The target was an NADPH-dependent FMN reductase-like domain-containing protein from Chloroflexota.

Target sequence: MKILAIVGSPRPKGNTSYLVDQALQEAAARGLETEKIILTKYRVNPCQGHENCASFSACKQADDVPMILDKFINADGIILGSPVYYYNMTAQMKAFVDRNYFLYTHGIPNKLFCAGLIVIGGGAGLEPATRALRRFVKLSADIPDDRIVTLTGYASKPGEVKSDPSLIEEARKLGARLADILTSARSPKSL

Starting binder sequence: NEEEELFRHFLENFRGALARARDPSLSEEDRRKAAEGAEVFAKRAVRAELRKRGLITESDTPQ

The predicted pose of the binder on its target:
Amino acid sequence: MKILAIVGSPRPKGNTSYLVDQALQEAAARGLETEKIILTKYRVNPCQGHENCASFSACKQADDVPMILDKFINADGIILGSPVYYYNMTAQMKAFVDRNYFLYTHGIPNKLFCAGLIVIGGGAGLEPATRALRRFVKLSADIPDDRIVTLTGYASKPGEVKSDPSLIEEARKLGARLADILTSARSPKSL
Amino acid sequence: NEEEELFRHFLENFRGALARARDPSLSEEDRRKAAEGAEVFAKRAVRAELRKRGLITESDTPQ
Repeated sequence: MKILAIVGSPRPKGNTSYLVDQALQEAAARGLETEKIILTKYRVNPCQGHENCASFSACKQADDVPMILDKFINADGIILGSPVYYYNMTAQMKAFVDRNYFLYTHGIPNKLFCAGLIVIGGGAGLEPATRALRRFVKLSADIPDDRIVTLTGYASKPGEVKSDPSLIEEARKLGARLADILTSARSPKSL
Repeated sequence: NEEEELFRHFLENFRGALARARDPSLSEEDRRKAAEGAEVFAKRAVRAELRKRGLITESDTPQ
């Protein structure tokens, strides 16, 4: 079973990416396969809204999104990690969310069973950013609230979360919880 | 209501996927993938309606 993490932070070594690492390390320690995608390391262009998208065998944009979407539809759990930019997720994360239009127009489902949301900001905007990400996982995967695990936290300065043992522990608990959800629902003996 | 919105969303997904599965201009692989998607979206639409009516709970929802 695999957990895919998608990080919308423009800073690969920033607070959000670090907390996502803590969650993934805990899930891996519990026997899950893990992968992290930091969106800013890839070419992730906004959706162009092509009128005839459904008639194309592949998106007309020659970027990295088709590969990322292939990982997304094959994951069993997802972690979405974003700092709060102007009361919402980052533009990088929103670009990925919008590129799911290809999956929608082509009738391609995912198999996601659970989700983790890691939302980090300096003040206001944690709640609306979290709500937007929750809405996305509900619409894209029909994941119920009892299988969505959320961490919100306050951090603004680079590296600040490294000196916050409470946030680190919460990130590890999020990873552990996702692993428990997946292993309880998909016991090998149920085959 | 959230369950009504989910129902409408998955019903539209189902209709779109079913139309693709029946489209002779698409490859056999693309039609097969769309048929698999149509089944998933139909199940999600029905489950959202059952949650709305109180006939199942969120925790009762399989993927």

Every structure and binding outcome described here was predicted by computation rather than measured.

## Position 12

Changing the binder's E to D at position 12 was expected to leave binding essentially unchanged from the baseline, the best design so far and initially the starting sequence. Both acidic side chains only grazed the target's Y104 from the first helix, so shortening one apparently cost little. The substitution was not kept.

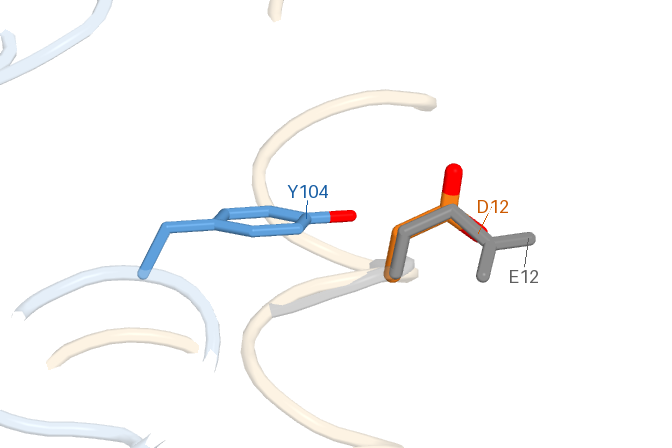
E to D at position 12 is shown beside the target's Y104, with the old side chain gray, the new one orange and the target blue. The close-ups each come from a single predicted structure, whose polar contacts are dashed; some don't hold up in repeat predictions, and the text doesn't count them.

## Positions 9 and 40

For H to R at position 9 with V to F at position 40, the net prediction was poorer binding. H9 had rested against the target's L139 and hydrogen-bonded to its backbone, while V40, in the second helix, lay against P109. The variant could not be placed reliably. Either larger side chain might have disrupted a close fit, and neither was retained.

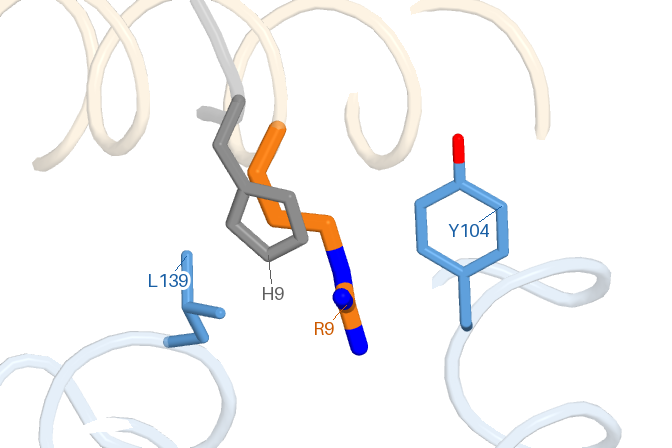
H to R at position 9 is shown with the target's Y104 and L139.

## Positions 17 and 58

With A to V at position 17 and E to K at position 58, the modelled binder looked neither better nor worse than the baseline. V17 settled against the target's G107, which alanine had only brushed. In the binder's terminal loop, K58 gave up a salt bridge to K138 and a hydrogen bond to the D145 backbone, but turned repulsion from D145 into a salt bridge. These effects may have cancelled, and the baseline stood.

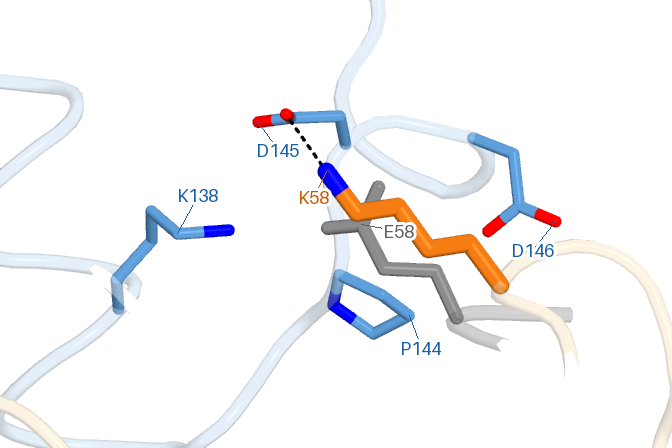
E to K at position 58 is shown with the target's K138, P144, D145 and D146.

## Positions 2 and 51

Substituting E to Y at position 2 and R to M at position 51 was expected to weaken binding. E2 had formed salt bridges with the target's R134 and K138, and R51 with D142. Neutral replacements could not sustain these pairings, which may explain why no dependable binding arrangement emerged. The pair was discarded without establishing which loss mattered more.

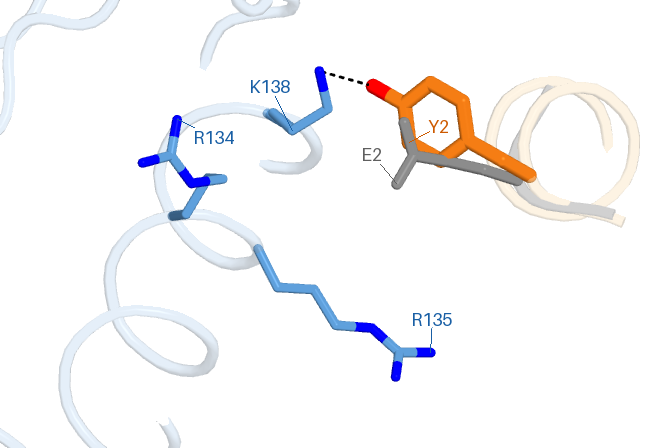
E to Y at position 2 is shown with the target's R134, R135 and K138.

## Isoleucine at position 37

The prediction for G to I at position 37 was much poorer binding. G37, in the second helix, had lain just within reach of the target's G107 and P109. The variant had no reliable placement, suggesting that a branched side chain found too little room beside this loop. Glycine was retained.

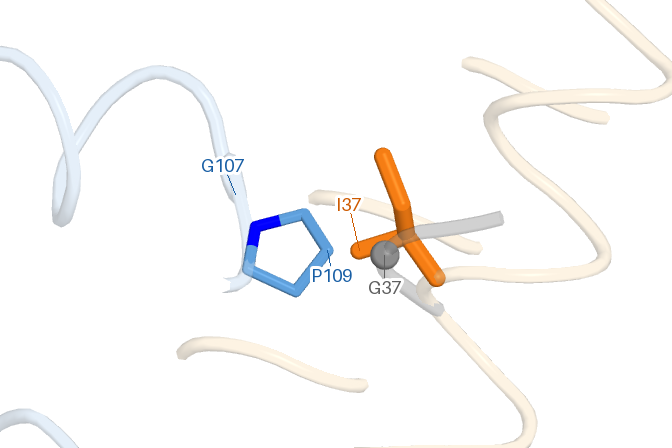
G to I at position 37 is shown with the target's G107 and P109.

## Lysine at position 37

The variant with G to K at position 37 looked, in the prediction, like a far worse binder than the baseline and was dropped. Its position on the target was again uncertain. Lysine is flexible and charged whereas isoleucine is branched and nonpolar, so their shared bulk was the likelier problem near G107 and P109.

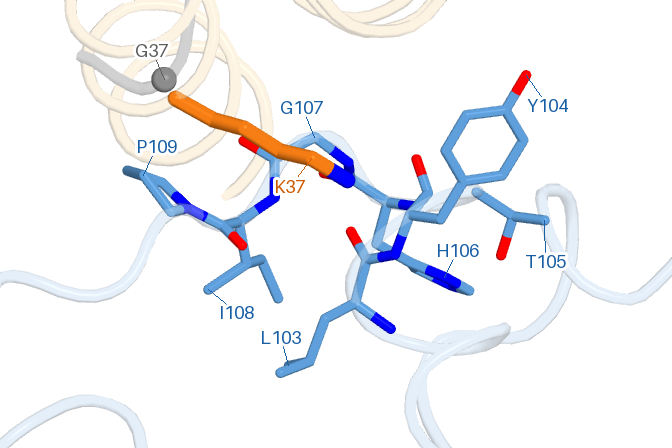
G to K at position 37 is shown with target residues L103 through P109, the variant being laid onto the earlier design's pose.

## Position 17

Changing A to M at position 17 was expected to weaken binding. A17 had made only glancing contact with the target's G107, and the variant yielded no trustworthy complex. Since valine had been accommodated in an earlier pair, methionine's greater length may have exceeded the available space. Alanine stayed.

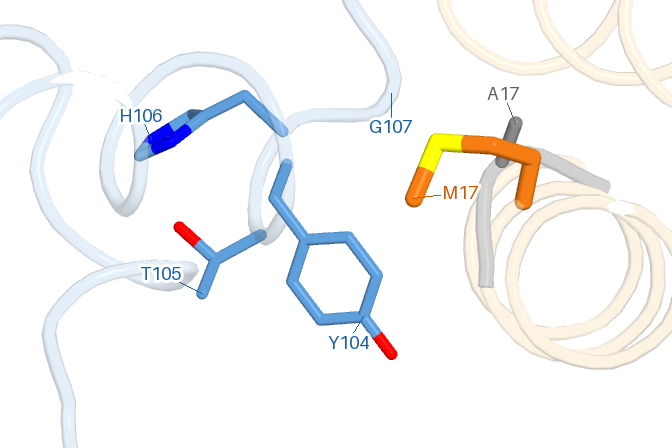
A to M at position 17 is shown with the target's Y104, T105, H106 and G107.

## Positions 6 and 34

For L to A at position 6 with A to T at position 34, the computed result was poorer binding. L6 had nestled against the target's K138 and L139, while A34 skimmed G107. With the variant's placement unresolved, lost nonpolar contact at position 6 and crowding at position 34 both remained plausible causes. Neither substitution was kept.

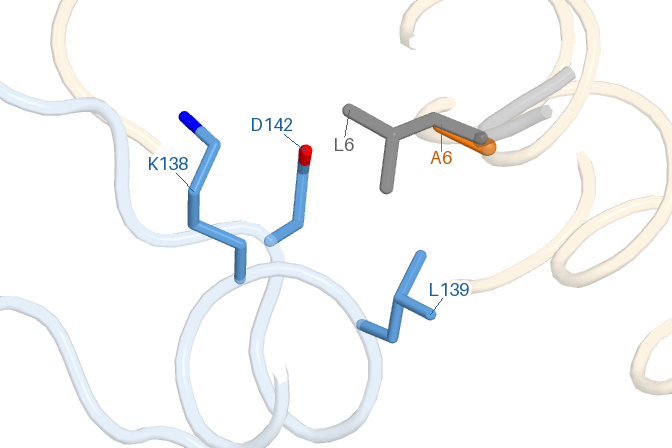
L to A at position 6 is shown with the target's K138, L139 and D142.

## Positions 58 and 63

With E to M at position 58 and Q to M at position 63, the modelled binder looked comparable to the baseline, which remained in place. M58 still touched the target's P144 but lost the K138 salt bridge, along with both the hydrogen bond to D145 and the repulsion from it. M63 did not maintain the glutamine's contact with F113. These terminal loop contacts appeared to contribute little overall.

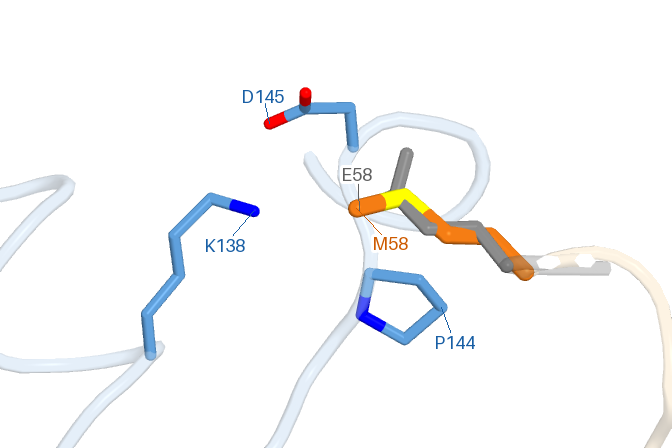
E to M at position 58 is shown with the target's K138, P144 and D145.

## Positions 20 and 40

Substituting R to A at position 20 and V to W at position 40 was expected to weaken binding. R20 had leaned on the target's H106 and hydrogen-bonded to the backbones of A54 and H106, which alanine's side chain cannot do. Tryptophan meanwhile added bulk where V40 had met P109. Either could explain the absence of a well-defined complex, and both were rejected.

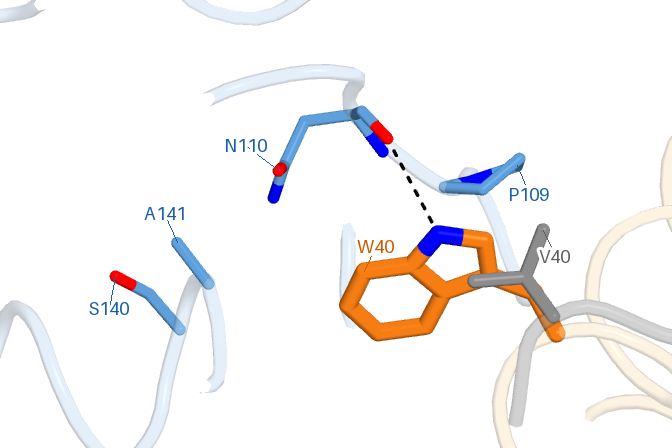
V to W at position 40 is shown with the target's P109, N110, S140 and A141.

## Position 47

The prediction for R to Y at position 47 was improved binding. R47, in the second helix, had made no lasting target contact, whereas Y47 lay against the target's C-terminal L191. An aromatic ring suits a leucine neighbor, and this may have outweighed the accompanying loss of the salt bridge between binder E2 and target K138. This variant became the baseline.

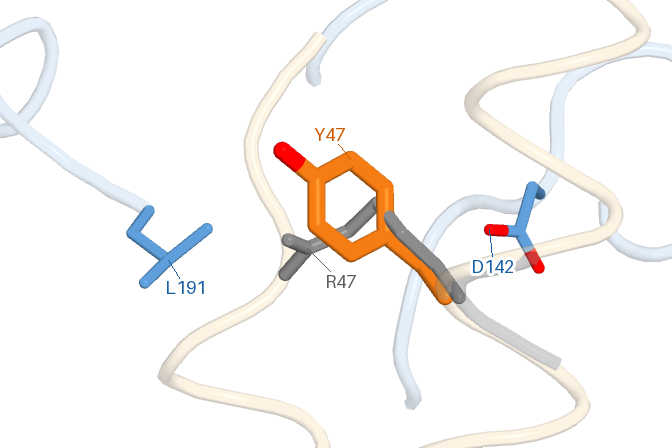
R to Y at position 47 is shown with the target's D142 and L191.

## Alanine at position 37

The variant with G to A at position 37 looked like a worse binder than the new baseline in the prediction. A37 pressed against the target's P109, and binder A17 met G107. However, binder F10 lost contact with L139, N13 with Y104, and R20 its hydrogen bond to A54. Even a methyl group seemed enough to shift the first helix, so glycine stayed.

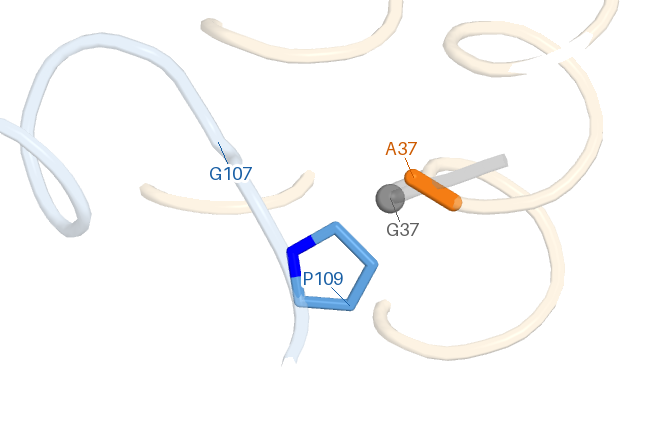
G to A at position 37 is shown with the target's G107 and P109.

## Positions 13 and 16

Changing N to M at position 13 and G to N at position 16 was expected to strengthen binding. M13 preserved contact with the target's Y104, offering its ring a less polar partner. Where G16 had made no consistent contact, N16 hydrogen-bonded to the Y104 backbone and touched T105. Binder A17 and F41 gained contact with G107 and I108 respectively, although R20 lost its hydrogen bonds to A54 and H106, and R44 its bond to N110. Both substitutions were carried forward, their separate contributions unknown.

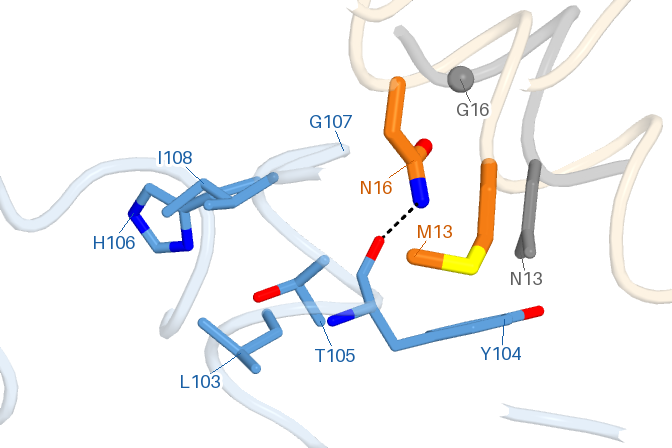
N to M at position 13 and G to N at position 16 are shown with target residues L103 through I108.

## Position 63

For Q to N at position 63, the computed result was essentially unaffected binding. The shorter amide still lay against the target's F113 but lost the hydrogen bonds that Q63 made in this baseline to the K111 and L112 backbones. Those bonds appeared dispensable, and the baseline was unchanged.

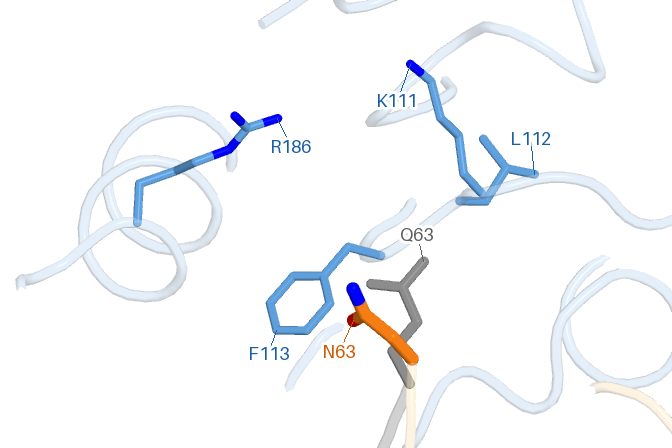
Q to N at position 63 is shown with the target's K111, L112, F113 and R186.

## Position 41

The variant with F to N at position 41 looked like a better binder in the prediction and became the baseline. F41, in the second helix, had covered the target's G107, I108 and P109, whereas N41 hydrogen-bonded to the G107 backbone. Binder F10 gained contact with A141 and M13 with G107, while R44 moved its backbone hydrogen bond from S140 to N110. A small amide may have suited the loop's exposed backbone and let the helices seat more closely.

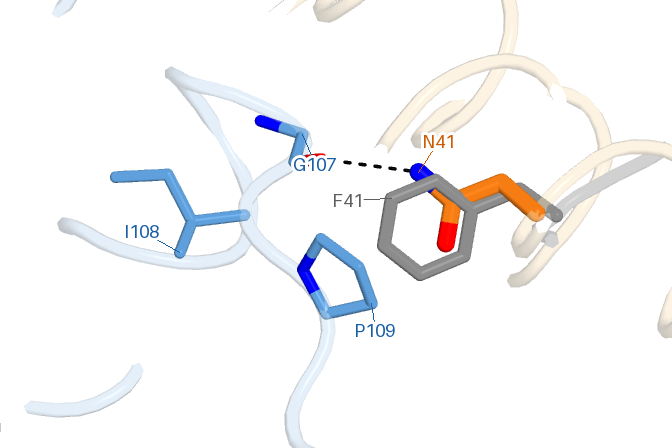
F to N at position 41 is shown with the target's G107, I108 and P109.

## Positions 6 and 44

Substituting L to M at position 6 and R to E at position 44 was expected to weaken binding greatly. M6 contacted the target's D142 instead of K138 and L139. E44 lost arginine's hydrogen bond to N110 and contact with A141, and placed a negative charge beside D142. Binder H9 lost its hydrogen bond to L139, F10 its contact with that residue, and E2 switched from R134 to K138. Charge repulsion was a plausible cause, though it was not isolated, and both substitutions were discarded.

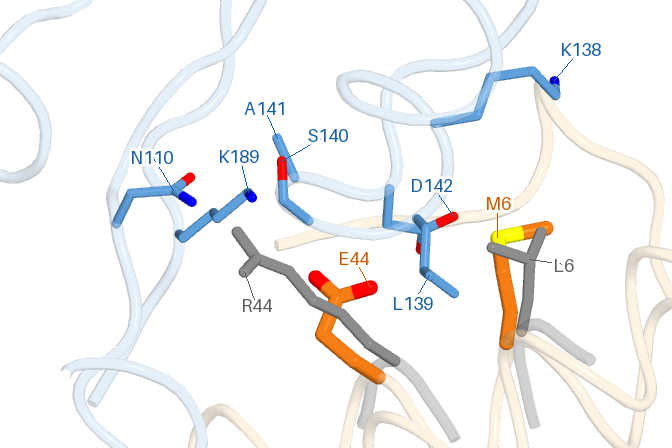
R to E at position 44 and L to M at position 6 are shown with the target's N110, K138, L139, S140, A141, D142 and K189.

## The resulting design

Best binder sequence: NEEEELFRHFLEMFRNALARARDPSLSEEDRRKAAEGAEVNAKRAVYAELRKRGLITESDTPQ

This design carried M13, N16, N41 and Y47 and was predicted to bind far better than the start, with a confidently modelled interface. Contact between Y47 and the target's L191 was not evident in this complex, leaving the reason for tyrosine's benefit uncertain.

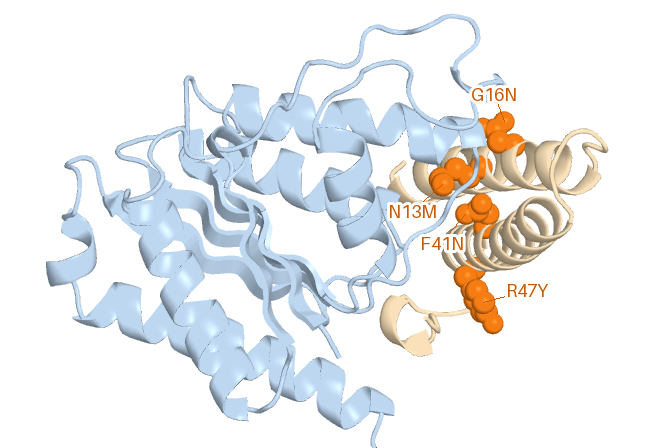
The final complex is shown with the target pale blue, the binder pale orange and the side chains that differ from the start as orange spheres.

The predictions favored a binder that gripped the target's Y104 to P109 segment and its R134 to D142 region. At the former, they favored nonpolar M13 together with amide-bearing N16, a small hydrogen-bonding side chain at position 41, and compact residues at positions 17 and 40. At the latter, the best design retained L6, H9 and F10 around L139, acidic E2 and E5 opposite R134 and R135, and basic R44 and R51 near D142, although none of these was tested alone. Tyrosine was preferred to arginine at position 47, while positions 12, 58 and 63 tolerated the changes tried. The predictions argued most clearly against replacing glycine at position 37, and also against methionine at position 17. From paired substitutions, they more tentatively discouraged aromatic bulk at position 40 and negative charge at position 44.